Side-chain changes in a nanobody designed against the methyltransferase UbiE

The target was the ubiquinone/menaquinone biosynthesis C-methyltransferase UbiE from Clostridiaceae, or possibly one domain of it: MNNLSNKKIYKKWSKIYDKFFGSSIFNNQRKLEIDLLTLNPEDKVLFIGIGTGEDFKFLPKGVQVTGIDITEEMLEVARKKADTLNLENANILNMDAMNLSFQDKEFDYVILNLILSVVPDGNKCLKEAYRVLKPNGKVAIFDKFAGEEQKKSVVKALLNKLTTSLGTDINRKFSQIAKGINLKVVEERKSIFRGMYKIMILEKAN

The starting binder was a 113-residue nanobody (VHH): EVQLVESGGGVVQPGGSLRLSCVASRITVSKRYMAWYRQTPGNQRDWLATIYTSGSTSYADSVKGRFTVSRDNAKNTVYLQMNSLRPEDTALYYCRDLNYGYWGQGTLVTVSS

The site comprised a target strand (Asn91 to Met95), the following loop (Asn99 to Glu106) and a helical patch bearing Glu72, Glu76 and Arg79. Binder Tyr33, Arg96 and Leu98 met the strand, the framework and CDR2 met the loop, and CDR3 reached the helix. Numbering is sequential along each chain and follows no antibody scheme. All structures and binding changes were computed, not measured. Each mutant was compared with the parent sequence, the best design up to that point.

The first mutant carried Arg96Thr in CDR3, where the arginine had hydrogen-bonded to both the backbone and side chain of target Asn94. The calculation strongly disfavored it, and the starting sequence was retained. The mutant could not be placed reliably on the target. Threonine was probably too short to reproduce the arginine's bonds to the strand.

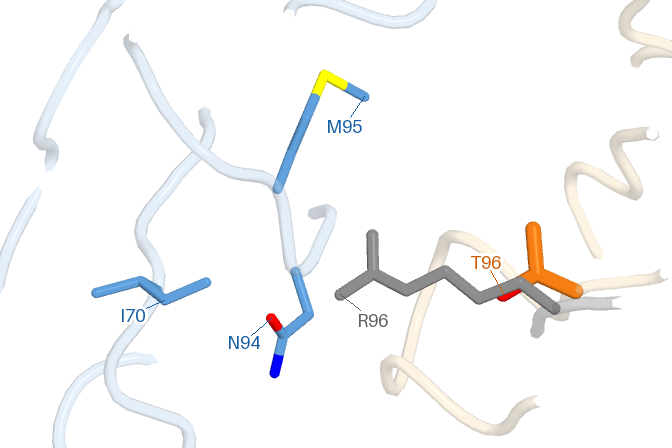
Arg96Thr beside target Ile70, Asn94 and Met95, with the old side chain in gray, the new one in orange and target residues in blue. These views use one predicted model apiece and draw its polar contacts as dashes; a bond that most other predictions lack is treated as absent in the text.

Thr57Pro changed a CDR2 residue that only grazed target Gln103. Predicted affinity rose, and this mutant became the parent sequence. The proline had no persistent target contact, and a hydrogen bond from binder Gln44 to target Lys124 disappeared. The contacts did not explain the gain, although proline may have stiffened the local backbone.

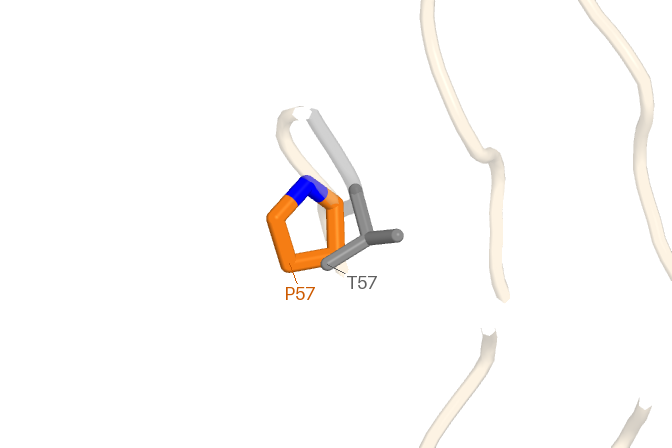
Thr57Pro, with no target residue near enough to be drawn.

At the neighboring position, Ser58Ala removed the hydroxyl from a side chain resting against target Gln103. The swap was predicted to improve binding and was carried forward. Alanine kept that contact, while binder Trp47 lost its own with Gln103. Binder Tyr52 gained a hydrogen bond to the Gln103 backbone and packing against target Glu106, and binder Asn99 settled against target Leu93. The smaller side chain may have let CDR2 fit the target loop better.

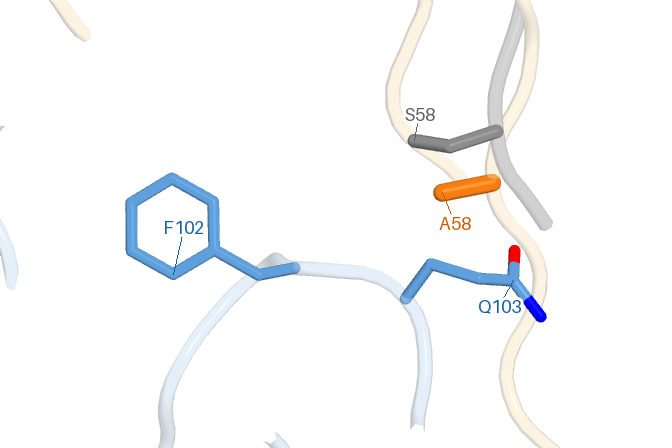
Ser58Ala with target Phe102 and Gln103.

Thr53Pro/Tyr100Arg altered a CDR2 threonine with no lasting target contact and a CDR3 tyrosine that lay against target Arg79. The calculation favored the pair, which joined Pro57 and Ala58 in the parent sequence. Pro53 found no steady partner, but Arg100 formed salt bridges with target Glu72 and Glu76, and binder Lys64 gained one with target Asp104. Pairing with the glutamates plausibly outweighed repulsion from nearby Arg79, though this mutant did not separate the two swaps.

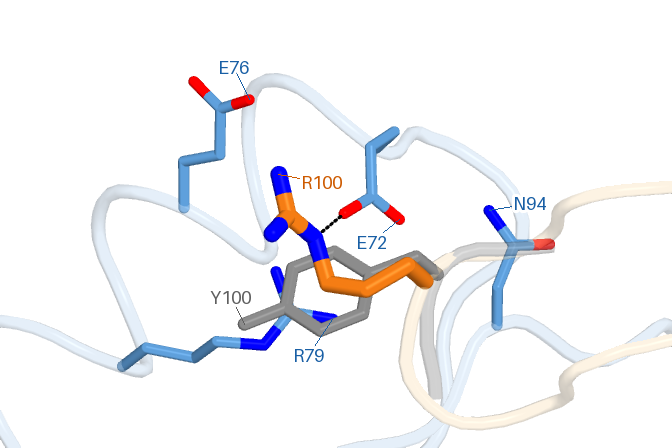
Tyr100Arg with target Glu72, Glu76, Arg79 and Asn94.

In CDR1, Tyr33Glu replaced a residue that hydrogen-bonded to target Asn91 and packed against both Asn91 and Leu93. Predicted affinity fell sharply, and no reliable bound arrangement emerged. A charged carboxylate was probably a poor substitute for an aromatic ring over the nonpolar leucine.

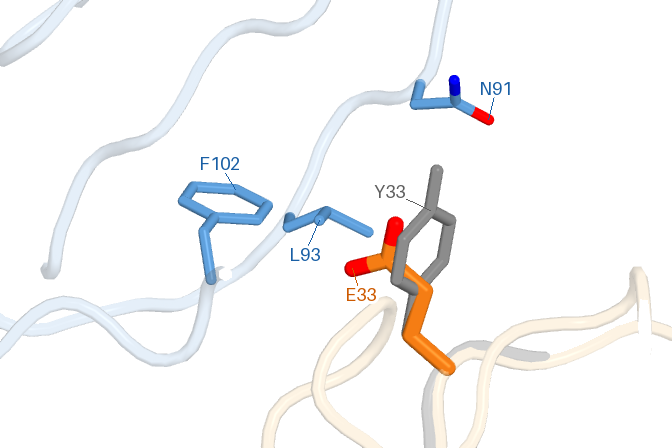
Tyr33Glu superimposed on the parent's pose, with target Asn91, Leu93 and Phe102.

Ala58Ser returned serine to the position where alanine touched target Gln103. This reversal was predicted to impair binding severely. Serine still met Gln103, but binder Tyr52 lost its bond to that residue's backbone, and binder Lys64 lost its bridge to target Asp104. Together with the forward swap, this suggested that the hydroxyl disturbed the fit of neighboring residues along the loop.

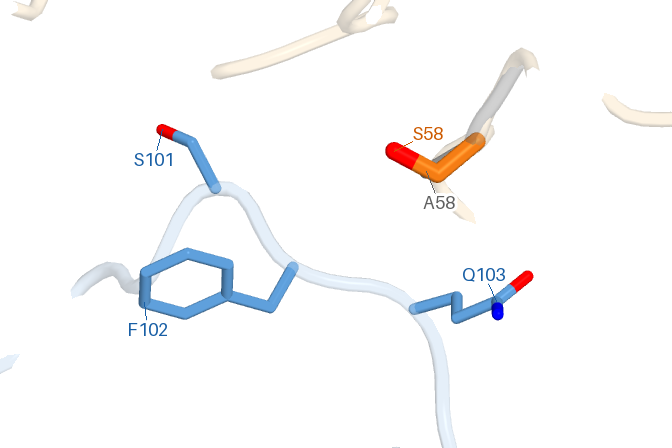
Ala58Ser with target Ser101, Phe102 and Gln103.

Leu98Arg put a charge on a CDR3 residue whose backbone hydrogen-bonded to the backbone of target Asn94. It was heavily disfavored by the calculation, which yielded no trustworthy complex. Although a backbone bond requires no particular side chain, a long, charged one may have been hard to accommodate near target Met95 and Phe102.

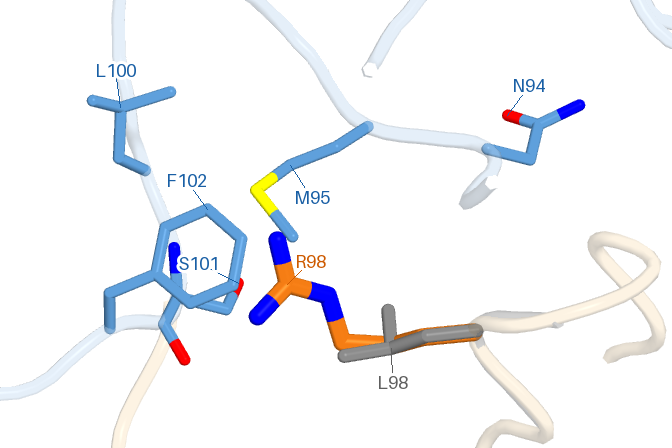
Leu98Arg superimposed on the parent's pose, with target Asn94, Met95, Leu100, Ser101 and Phe102.

Asn99Pro/Gly101Ser also changed CDR3. Binder Asn99 had bonded through its backbone to target Arg79 and packed against target Leu93, while Gly101 had only brushed target Asn94. The pair was predicted to diminish binding. Yet Pro99 preserved both interactions, Ser101 lay against Asn94, and binder Leu98 and Arg100 gained packing with Leu93 and Arg79, respectively. These contacts did not account for the decline; either swap might have strained the loop by restricting its backbone.

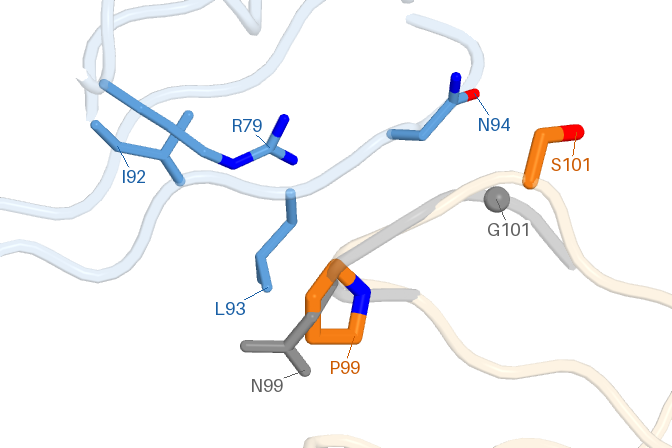
Asn99Pro/Gly101Ser with target Arg79, Ile92, Leu93 and Asn94.

Tyr52Arg/Arg100Tyr replaced the tyrosine that engaged target Glu106 and the Gln103 backbone, along with the arginine that bridged target Glu72 and Glu76. A large fall in predicted affinity followed. Arg52 formed a salt bridge with Glu106 but lacked the backbone bond, and Tyr100 leaned on target Arg79 in place of the glutamates. Binder Trp47 regained contact with Gln103, but binder Thr50 lost a hydrogen bond to the target Ser101 backbone, and the Lys64 bridge opened. The new charge pair apparently could not offset the combined losses.

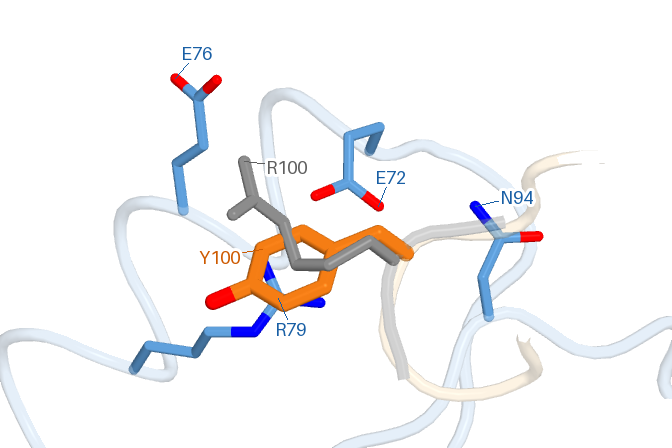
Arg100Tyr with target Glu72, Glu76, Arg79 and Asn94.

Tyr52Arg/Leu98Gln combined the same swap beside target Gln103 and Glu106 with a change to the leucine paired with target Asn94. The calculation strongly disfavored this mutant. Arg52 again bridged to Glu106, Gln98 kept the backbone bond, and binder Arg100 added packing against target Arg79, but the binder's Thr50 and Lys64 links were lost. Their loss in both Arg52 mutants hinted that tyrosine helped seat this region, although Gln98 could also have contributed.

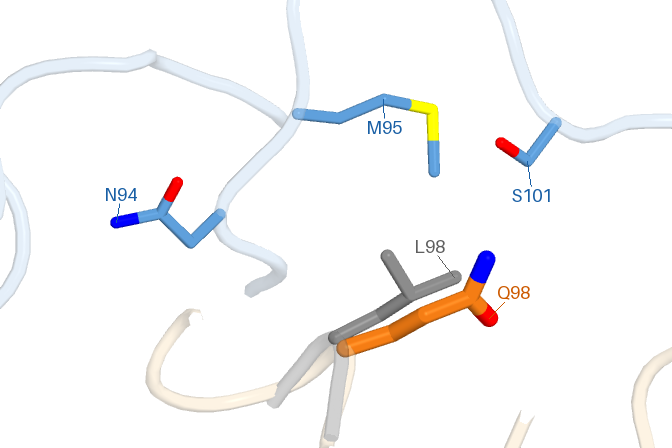
Leu98Gln from the Tyr52Arg/Leu98Gln mutant, with target Asn94, Met95 and Ser101.

Tyr52Gln/Leu98Gln placed glutamine at both of those positions, one facing target Gln103 and Glu106 and the other target Asn94. It was predicted to diminish binding greatly. Gln52 had no stable target contact, and the binder's Thr50 and Lys64 links were again absent. Gln98 held its backbone bond and added a hydrogen bond to target Ser101, which seemed too little to compensate for the looser hold on the loop.

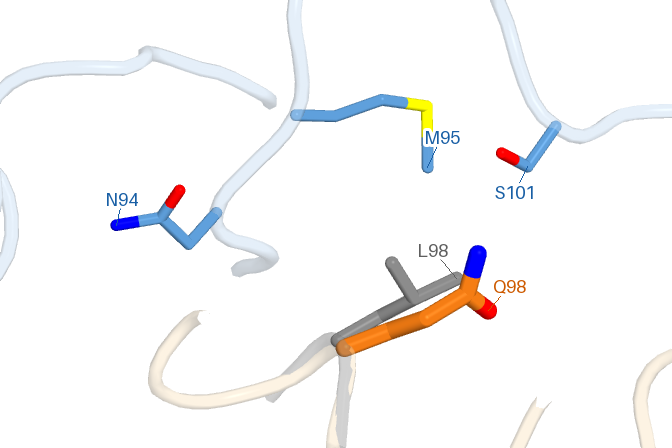
Leu98Gln from the Tyr52Gln/Leu98Gln mutant, with target Asn94, Met95 and Ser101.

Leu98Met/Arg100Gly exchanged the leucine bonded to target Asn94 and the arginine paired with target Glu72 and Glu76. Predicted affinity fell. Met98 retained the backbone bond and gained contact with target Met95, whereas Gly100 scarcely reached Glu72. The missing salt bridges were a likely cause, but added glycine flexibility or the methionine itself could not be excluded.

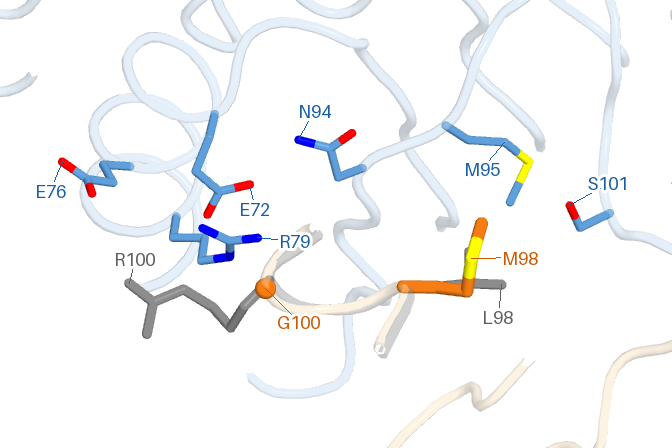
Leu98Met/Arg100Gly with target Glu72, Glu76, Arg79, Asn94, Met95 and Ser101.

Leu98Tyr introduced an aromatic ring at the residue that paired, backbone to backbone, with target Asn94. The swap was predicted to impair binding substantially. Tyrosine kept that bond, packed against target Leu93, Met95 and Ser101, and hydrogen-bonded to Ser101, but binder Lys64 parted from target Asp104. The bulky ring may have made its local contacts at the cost of shifting the wider interface.

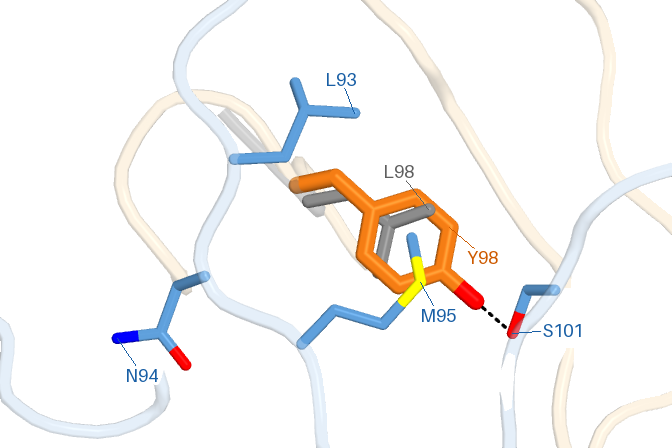
Leu98Tyr with target Leu93, Asn94, Met95 and Ser101.

Ala58Tyr/Arg96Leu enlarged the residue touching target Gln103 and replaced the arginine that hydrogen-bonded to target Asn94. Predicted affinity dropped steeply. Tyr58 still touched Gln103 and binder Leu98 gained contact with target Met95, but Leu96 had no steady partner. Binder Tyr52 lost its bond to the Gln103 backbone, and the Lys64 bridge broke. Both crowding at position 58 and leucine's lack of side-chain hydrogen-bond donors were plausible causes.

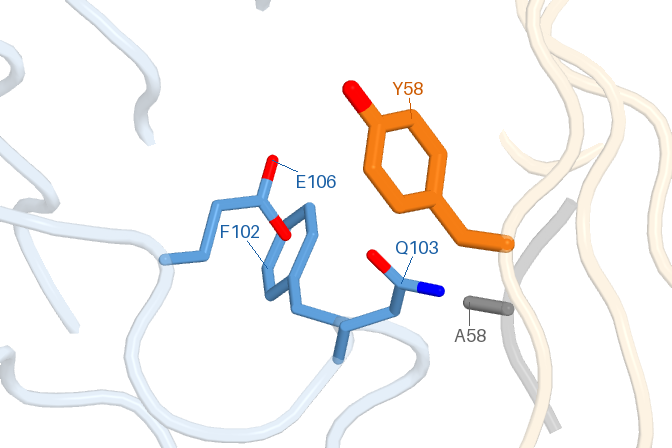
Ala58Tyr with target Phe102, Gln103 and Glu106.

Arg96Gly removed the side chain that bonded to target Asn94, with no accompanying swap. The calculation disfavored it by a wide margin. Glycine made no sustained contact, and the bridge from binder Lys64 to target Asp104 was also lost. As with threonine and leucine, the result suggested that this position needed arginine's reach and hydrogen-bond donors.

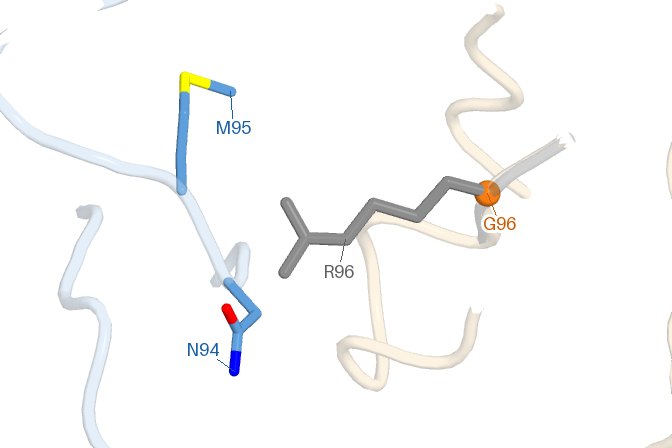
Arg96Gly with target Asn94 and Met95.

Tyr33Val/Arg100His changed the ring covering target Asn91 and Leu93 and the arginine bridging target Glu72 and Glu76. The combination was predicted to impair binding. Val33 touched only Leu93, and His100 packed against and hydrogen-bonded to Glu72 without forming salt bridges. Binder Thr50 and Tyr52 lost their hydrogen bonds to the target loop, while Trp47 regained contact with target Gln103. Each new residue appeared to fill only part of its predecessor's role.

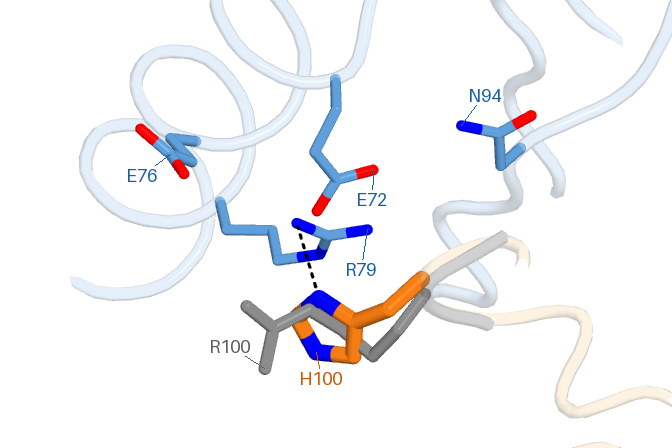
Arg100His with target Glu72, Glu76, Arg79 and Asn94.

Tyr52Pro/Gly101Leu replaced the tyrosine bonded to target Gln103 and Glu106 and the glycine that skimmed target Asn94. Predicted affinity fell far below that of the parent sequence. Pro52 made no consistent contact. Leu101 packed against target Glu72 and Asn94, and binder Leu98 gained contact with target Met95, while binder Arg100 lay against target Arg79 and lost its bridge to Glu72. Removal of the tyrosine and displacement of Arg100 may both have mattered.

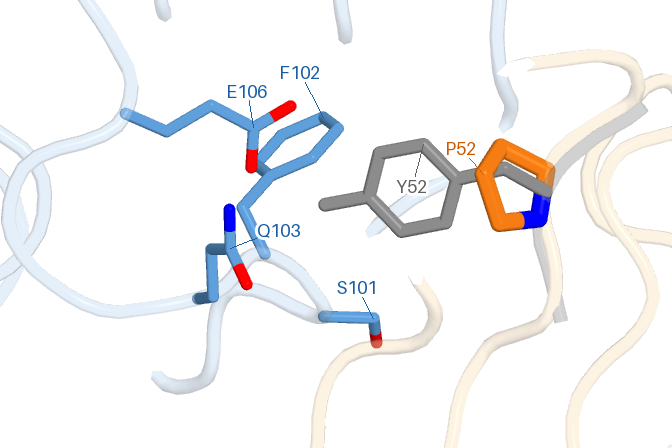
Tyr52Pro with target Ser101, Phe102, Gln103 and Glu106.

The best design overall was Thr53Pro/Thr57Pro/Ser58Ala/Tyr100Arg, which had a confidently modelled interface and was predicted to bind far better than the starting nanobody: EVQLVESGGGVVQPGGSLRLSCVASRITVSKRYMAWYRQTPGNQRDWLATIYPSGSPAYADSVKGRFTVSRDNAKNTVYLQMNSLRPEDTALYYCRDLNRGYWGQGTLVTVSS

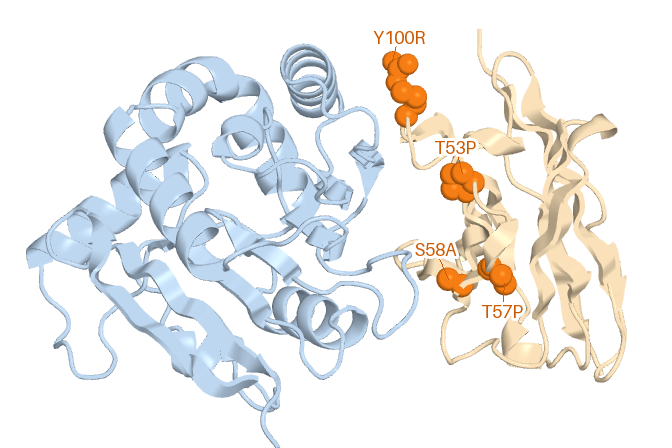
The whole final complex, with the target in pale blue, the binder in pale orange and side chains that differ from the start as orange spheres.

Taken together, the predictions favored a binder that held the target's strand, loop and helix at once. On the strand, they favored an aromatic, hydrogen-bonding Tyr33 against target Asn91 and Leu93, a long donor at Arg96 for target Asn94, and a moderately sized, nonpolar Leu98 whose backbone paired with Asn94. At the helix, they favored a positive Arg100 for target Glu72 and Glu76. On the loop, they favored Tyr52 against target Gln103 and Glu106 and a small, hydroxyl-free Ala58, supported by binder Tyr37, Trp47 and Thr50 at target Ser101 and by Lys64 at target Asp104. The preferences at positions 52 and 100 rested on double mutants alone. Pro57 was favored without steady target contact, whereas Pro53 was never assessed by itself.

The calculation argued against shortening Arg96, placing an acid at position 33, restoring serine at 58, or putting arginine or tyrosine at 98. It also disfavored every combination that replaced Tyr52, Arg100 or Gly101. Extra local contacts were not enough to raise predicted affinity, particularly when the hydrogen bonds and salt bridge along the target loop gave way.